User: A helix glutamate beside leucine and isoleucine side chains marks the site on this bacterial HigA-family antidote protein. The binder is a nanobody, and both chains are numbered sequentially.

Target: MIHEPLHPGEIIKELCINATGLTVTQVAKKLGVDRTTFSRLINGHAGISPEMAVRLSIALETPAAMWMNLQRDFDLYKAEKRRKKLRVEKITQAAA

Starting binder: EVQLVESGGGLVQPGGSLRLSCAASGRTSRTLAMGWFRQAPGQEREFVALINLILGKTDYSDSAKGRFTISRDNAKNTVYLQMNSLKPEDTGVYFCAASRKLTRDMDYWGQGTQVTVSS

A model of the two together, with the target as the first chain:
């Protein structure tokens, strides 16, 4: 059974807040963003932008692509839940 | 709910090596850490190793440092403990554990696998 992945913001909250004891304000300052911007991210109201992925990569010493992959997997999981409701026809390469 | 199944335990001579495996199944997408704990007869369960499933960073007890290596295979939802230079004091039941947090406060436990180090 495929299980729902965590929103990337939940992962960031665990890594940056719960595991460190830092406040939302302190982490936002370290990332160089508004507290509100960071708050929206960790509460699941915003996704990881490419710029945020770079900021996280610097702060946590990770590849920036890793953060974009987490966001991609979450977004794709949500889209795949609607697969059976999509009206899509197969594109055949038989003419080739 | 996450199910954890350990394997790879056994009897080994001092100085020998063993590789433990822990296969995770069920609702694993919310798991952030996996690790190994051990319990000798008459002793409390003690921490051995932990791996951050997101960052890949590892943490070890003092007794495990330099001898044990925790690793993972995300394609198989499996975590390993390579145990080298084994000593009689390493004898015990080794439990795989998983957590929804990056702490040693574990949410899920396996049944354990016996490791015996004796001549």
């Amino acid at each position: 059974m495929i299980h729902e992945p965590l929103h990337p913001g939940e992962i960031i909250k665990e890594l940056c807040i719960n595991a460190t004891g830092l406040t939302v304000t302190q982490v936002a300052k370290k990332l160089g963003v508004d507290r509100t911007t960071f708050s929206r991210l960790i509460n699941g109201h915003a996704g990881i932008s490419p710029e945020m992925a770079v900021r996280l990569s610097i702060a946590l010493e990770t590849p920036a692509a890793m953060w974009m992959n987490l966001q991609r997997d979450f977004d794709l999981y949500k889209a795949e839940k609607r697969r059976k409701k999509l009206r899509v026809e197969k594109i055949t390469q038989a003419a080739a | 709910e996450v199910q954890l199944v350990e394997s790879g335990g056994g009897l080994v001579q001092p100085g020998g090596s063993l590789r433990l495996s822990c296969a995770a199944s069920g609702r694993t997408s919310r798991t952030l850490a996996m690790g190994w704990f051990r319990q000798a007869p008459g002793q409390e369960r003690e921490f051995v190793a932990l791996i951050n499933l997101i960052l890949g960073k590892t943490d070890y007890s003092d007794s495990a440092k330099g001898r044990f290596t925790i690793s993972r295979d995300n394609a198989k939802n499996t975590v390993y403990l390579q145990m080298n230079s084994l000593k009689p004091e390493d004898t015990g039941v080794y439990f795989c554990a998983a957590s929804r947090k990056l702490t040693r406060d574990m949410d899920y436990w396996g049944q354990g696998t016996q490791v015996t180090v004796s001549s």

Advisor: Structures and mutation effects here are all inferred from computer predictions, not measured. Each mutant is compared with the parent, the best binder so far.

User: Binder R30 touches target L6 and forms a salt bridge with E10, while binder K101 touches target E14. Is predicted binding lower or higher after R30S and K101T?

Advisor: Lower. No reliable pose emerges. Removing two positive charges near target glutamates may be the cost.

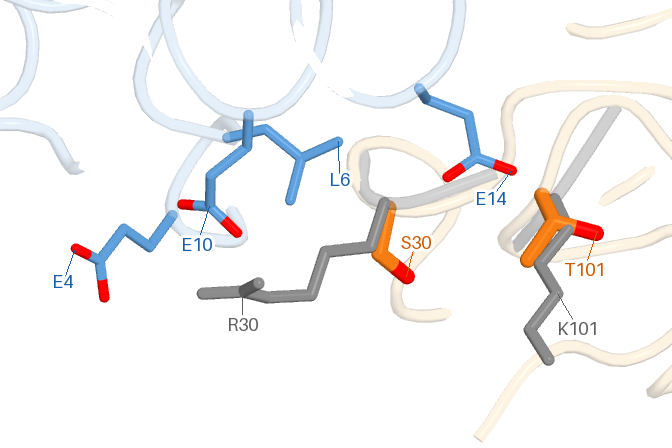
R30S and K101T overlaid on the parent's pose near target E10 and E14, with old side chains gray, new ones orange and target residues blue. Only one of the repeated predictions is pictured each time, with dashes for its possible hydrogen bonds; the text goes by what most predictions agree on, which may be fewer bonds.

User: Binder R27 and S29 touch target H3, S29 hydrogen-bonds to target E4's backbone, and binder L55 meets target L15. Do R27Y, S29T, R30S and L55H leave predicted binding intact?

Advisor: No, they impair it. The placement is uncertain, and no single mutation can be blamed.

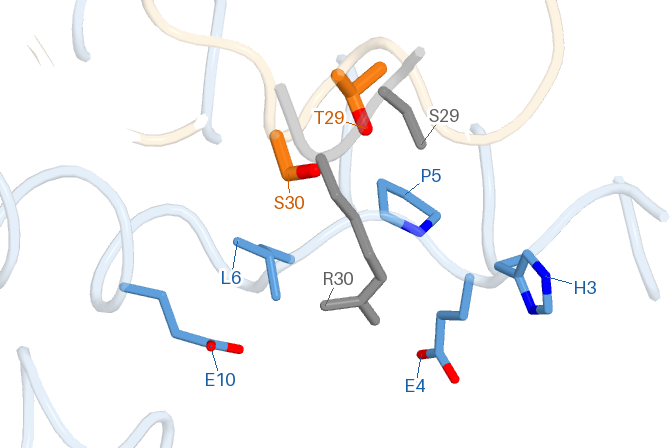
S29T and R30S near target H3, E4 and E10.

User: In CDR2, N52 grazes target L15 and L55 rests against it. Is N52Y with L55I an upgrade?

Advisor: No, a predicted downgrade, without a dependable pose. A bulky ring and different branching may fit poorly around that leucine.

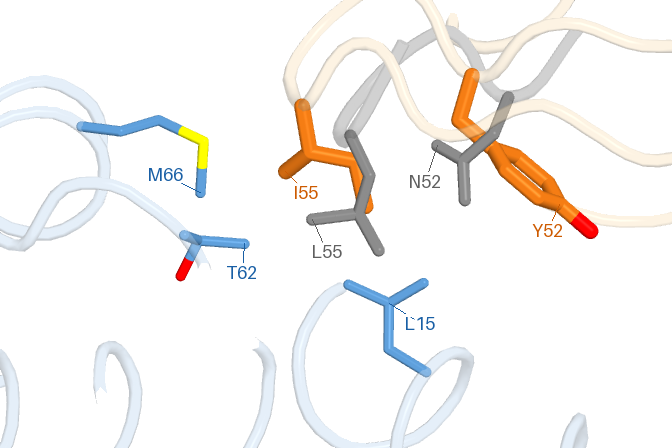
L55I and N52Y near target L15, T62 and M66.

User: Binder S29 bonds to target E4, and binder L32 lies against target L6 and E14. Do S29P and L32Y improve modelled binding?

Advisor: No, it gets worse, and the pose is unsettled. Proline cannot donate a hydrogen bond, and tyrosine may crowd the site.

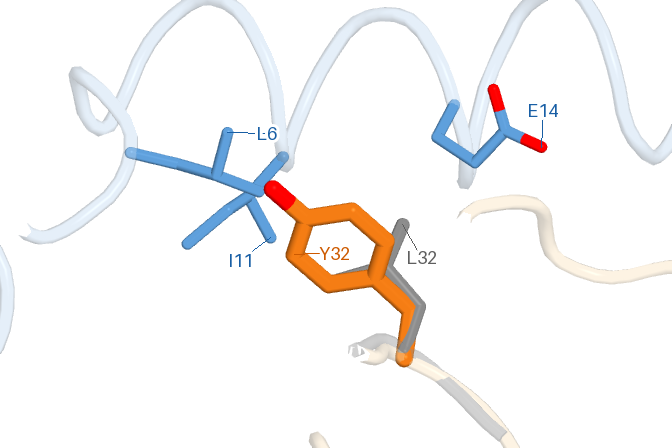
L32Y overlaid on the parent's pose near target L6, I11 and E14.

User: Do S29T and N52E, at the binder's contacts with target H3, E4 and L15, preserve predicted affinity?

Advisor: No, it drops, with no trustworthy pose. Threonine keeps the hydroxyl, so a charge beside the target's leucine is the likelier problem.

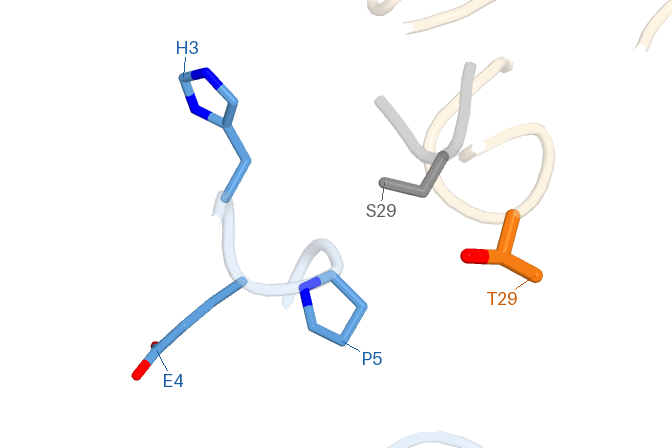
S29T near target H3, E4 and P5.

User: Binder T28 and G56 lack steady contacts, while R30 and K101 meet target glutamates. Would a T28I, R30S, G56D, K101G mutant be expected to bind less well?

Advisor: Yes, less well. Its placement is unclear, but a more negative binder may suit this acidic patch poorly.

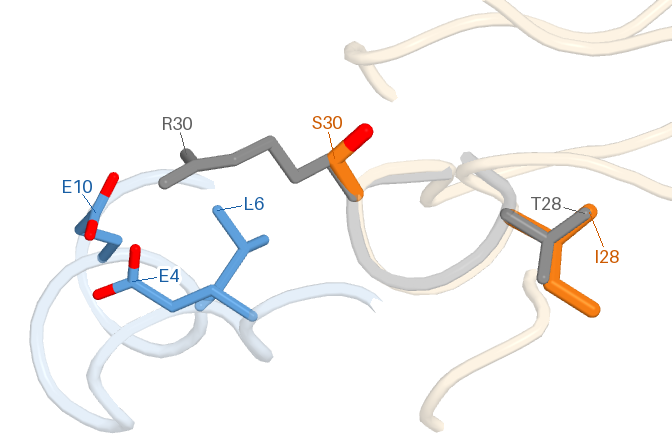
R30S and T28I overlaid on the parent's pose near target E4, L6 and E10.

User: Binder R30 meets target L6 and E10, L32 meets target L6 and E14, and I54 meets target I11 and L15. Binder T31 has no steady partner. Is predicted binding lower or higher after R30W, T31F, L32I and I54Y?

Advisor: Higher, and this becomes the parent. W30 hydrogen-bonds to target E4's backbone and covers P5 and L6, while Y54 adds target M66 and L70. I32 keeps only target E14, binder L102 stops packing there, and F31 has no steady contact. Broader aromatic packing probably outweighs the lost salt bridge, though no mutation is isolated.

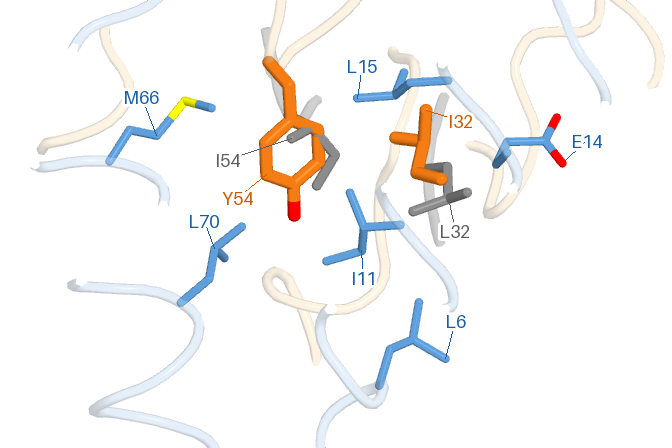
I54Y and L32I near target I11, E14, L15, M66 and L70.

User: Binder S29 now just brushes target P5, and binder I32 touches target E14. Do S29T and I32M leave predicted binding intact?

Advisor: Yes, and they improve it, so both carry forward. T29 hydrogen-bonds to target E4's backbone, and M32 reaches target I11, E14 and L15, although binder Y54 loses target M66. Flexible methionine plausibly fits this helix face better. The earlier S29T mutants had different surrounding residues.

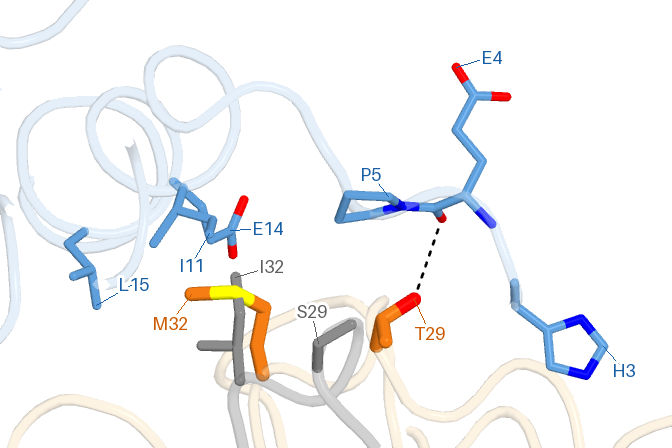
I32M and S29T near target E4, I11, E14 and L15.

User: Binder R27 leans on target H3, and Y54 on target I11 and L70. Is R27G with Y54R an upgrade?

Advisor: No, a large predicted downgrade, with no convincing pose. Arginine likely suits that hydrophobic patch poorly, and glycine removes the side chain facing the histidine.

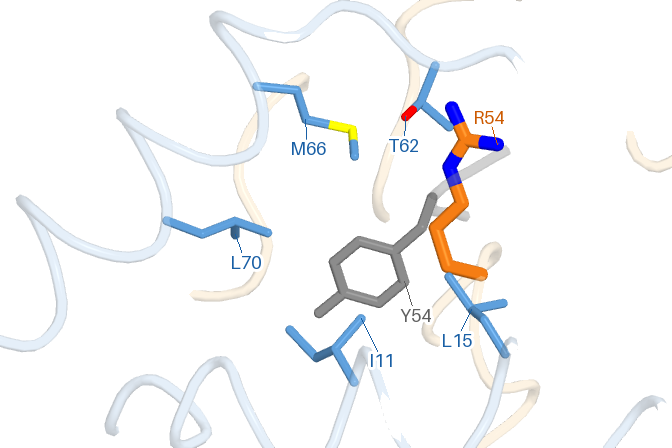
Y54R near target I11, L15, M66 and L70.

User: Binder M32 spans target I11, E14 and L15, and binder K101 touches target E14. Do M32I and K101T raise modelled binding?

Advisor: No, it falls sharply, and the pose is unresolved. Isoleucine served in an earlier parent, so suspicion leans toward losing the lysine beside a glutamate.

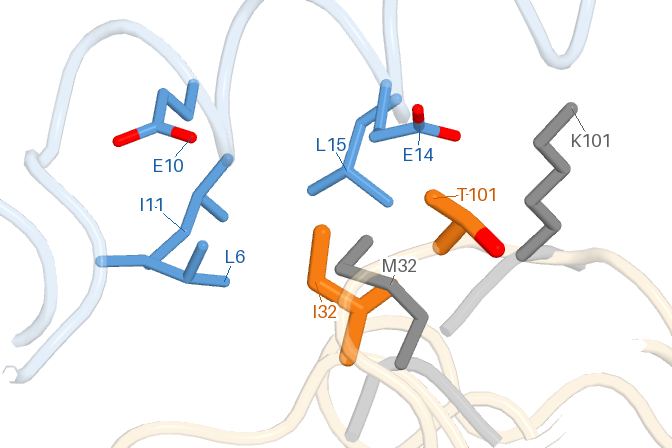
M32I and K101T near target I11, E14 and L15.

User: Binder G26 skims target H3, T29 bonds to target E4, and Y54 and L55 cover target I11, L70 and L15. Do G26T, T29I, Y54M and L55W preserve predicted affinity?

Advisor: No, it drops steeply, without a reliable pose. Losing a hydroxyl at 29 and reshaping CDR2's hydrophobic pair could both contribute.

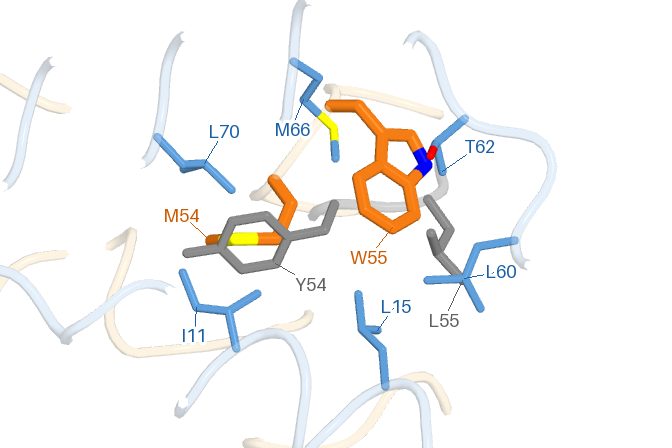
Y54M and L55W near target I11, L15 and L70.

User: Binder R27 touches target H3. In CDR3, L102 touches target E14 and A19 and makes a backbone hydrogen bond to E14. Would R27S with L102F be expected to bind less well?

Advisor: Yes, far less well, and its placement is uncertain. Serine shortens the reach toward the histidine, while phenylalanine might displace the bonded backbone.

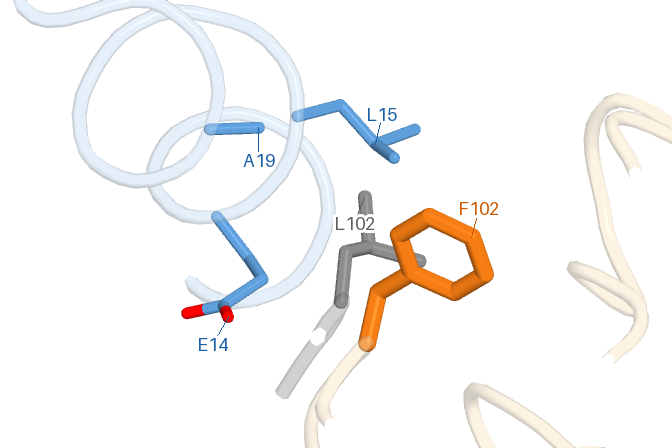
L102F near target E14, L15 and A19.

User: Binder G26 hardly meets target H3, and K57 has no steady contact. Is predicted binding lower or higher after G26L and K57R?

Advisor: Higher, giving a new parent with a shifted pose. Binder L26 and V2 pack against target I2, while R57 has no steady partner. Binder R27 trades target H3 for a salt bridge with D73. Binder T29 and W30 lose their bonds to target E4, but T29 pairs backbone to backbone with target L6. Enclosing the target's N-terminal isoleucine may drive the gain.

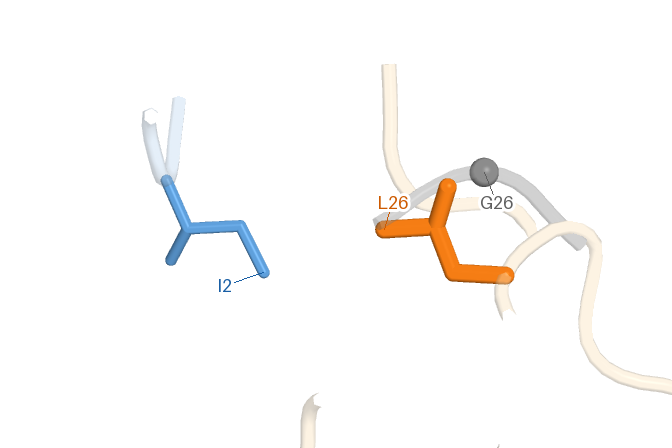
G26L beside target I2, with the two binders superposed.

User: Binder W30 now touches target I2, H3, E4, P5 and Y77, and Y54 touches target I11 and L70. Does reverting both, W30R and Y54I, leave predicted binding intact?

Advisor: No, it badly impairs it. R30 touches target P5 and forms a salt bridge with D73, and I54 meets target I11, L15 and M66. Binder L26 gains target H3, but the V2 contact, R27 salt bridge and T29 backbone bond disappear. The rings probably support the whole arrangement.

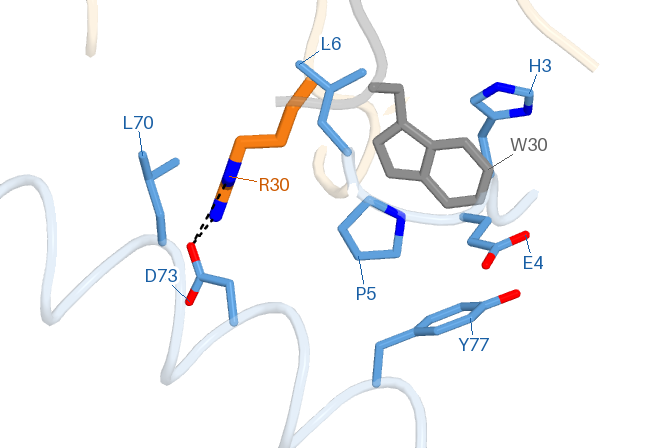
W30R near target P5, D73 and Y77.

User: Binder T29 meets target L6 and L70, F31 grazes target I2 and L6, and K101 touches target E14. Binder R100 packs on target I2 and L6 and bonds to E4's backbone. Is T29W, F31Y, R100Y, K101P an upgrade?

Advisor: No, a major predicted downgrade, with no dependable pose. Added bulk and two lost positive charges could disturb both CDR1 and CDR3.

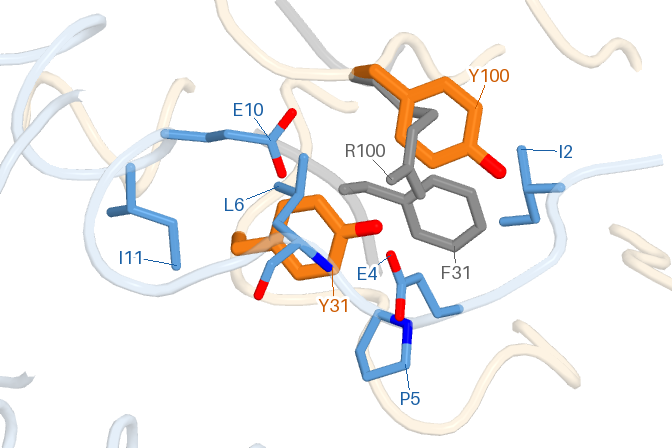
R100Y and F31Y overlaid on the parent's pose near target I2, E4 and L6.

User: Binder F31 only brushes target I2 and L6, while Y108 rests on target I2. Do F31E and Y108H improve modelled binding?

Advisor: No, it is much worse. Neither new residue holds a contact. Binder Y54 gains target L15 and M66, but V2 and W30 lose target I2, and T29 loses its backbone bond. More polar side chains likely undo the hydrophobic enclosure around that isoleucine.

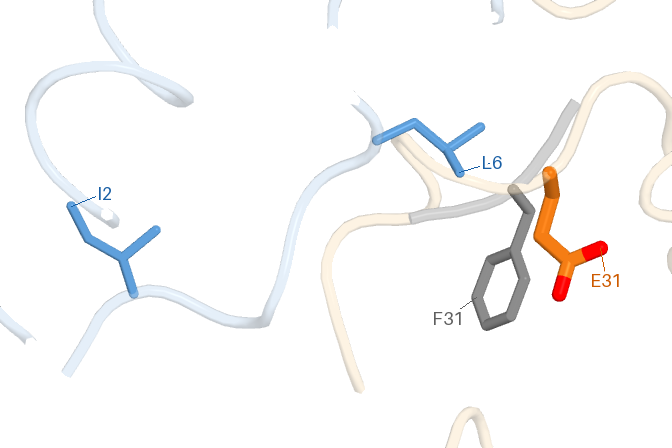
F31E near target I2 and L6.

User: Which design is best overall, and what does this target want?

Advisor: The best carries G26L, S29T, R30W, T31F, L32M, I54Y and K57R. It is predicted to bind far better than the start, with moderate confidence in its interface.

Final binder: EVQLVESGGGLVQPGGSLRLSCAASLRTTWFMAMGWFRQAPGQEREFVALINLYLGRTDYSDSAKGRFTISRDNAKNTVYLQMNSLKPEDTGVYFCAASRKLTRDMDYWGQGTQVTVSS

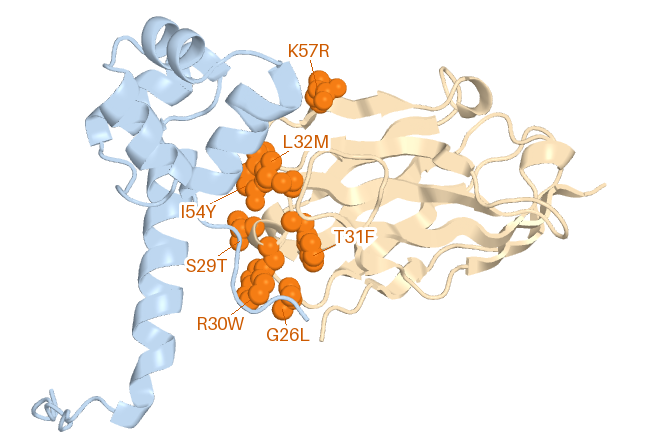
The final complex, with the target pale blue, the binder pale orange and mutated side chains as orange spheres.

The predictions favor surrounding the target's N-terminal loop, especially I2, with binder V2, L26, W30 and Y108. Backbone hydrogen bonds secure it, from binder T29 to target L6 and from binder R100 to target E4.

On the target's helices, they favor flexible, hydrophobic M32 across I11 and L15, aromatic Y54 against I11 and L70, and L55 on L15. They also favor binder R27 paired with target D73, and binder K101 and L102 beside target E14.

They disfavor charged residues at binder positions 31, 52 and 54, shortening R27 or K101, and giving up the rings at 30 and 54. Every mutant combines mutations, so these individual preferences remain inferences.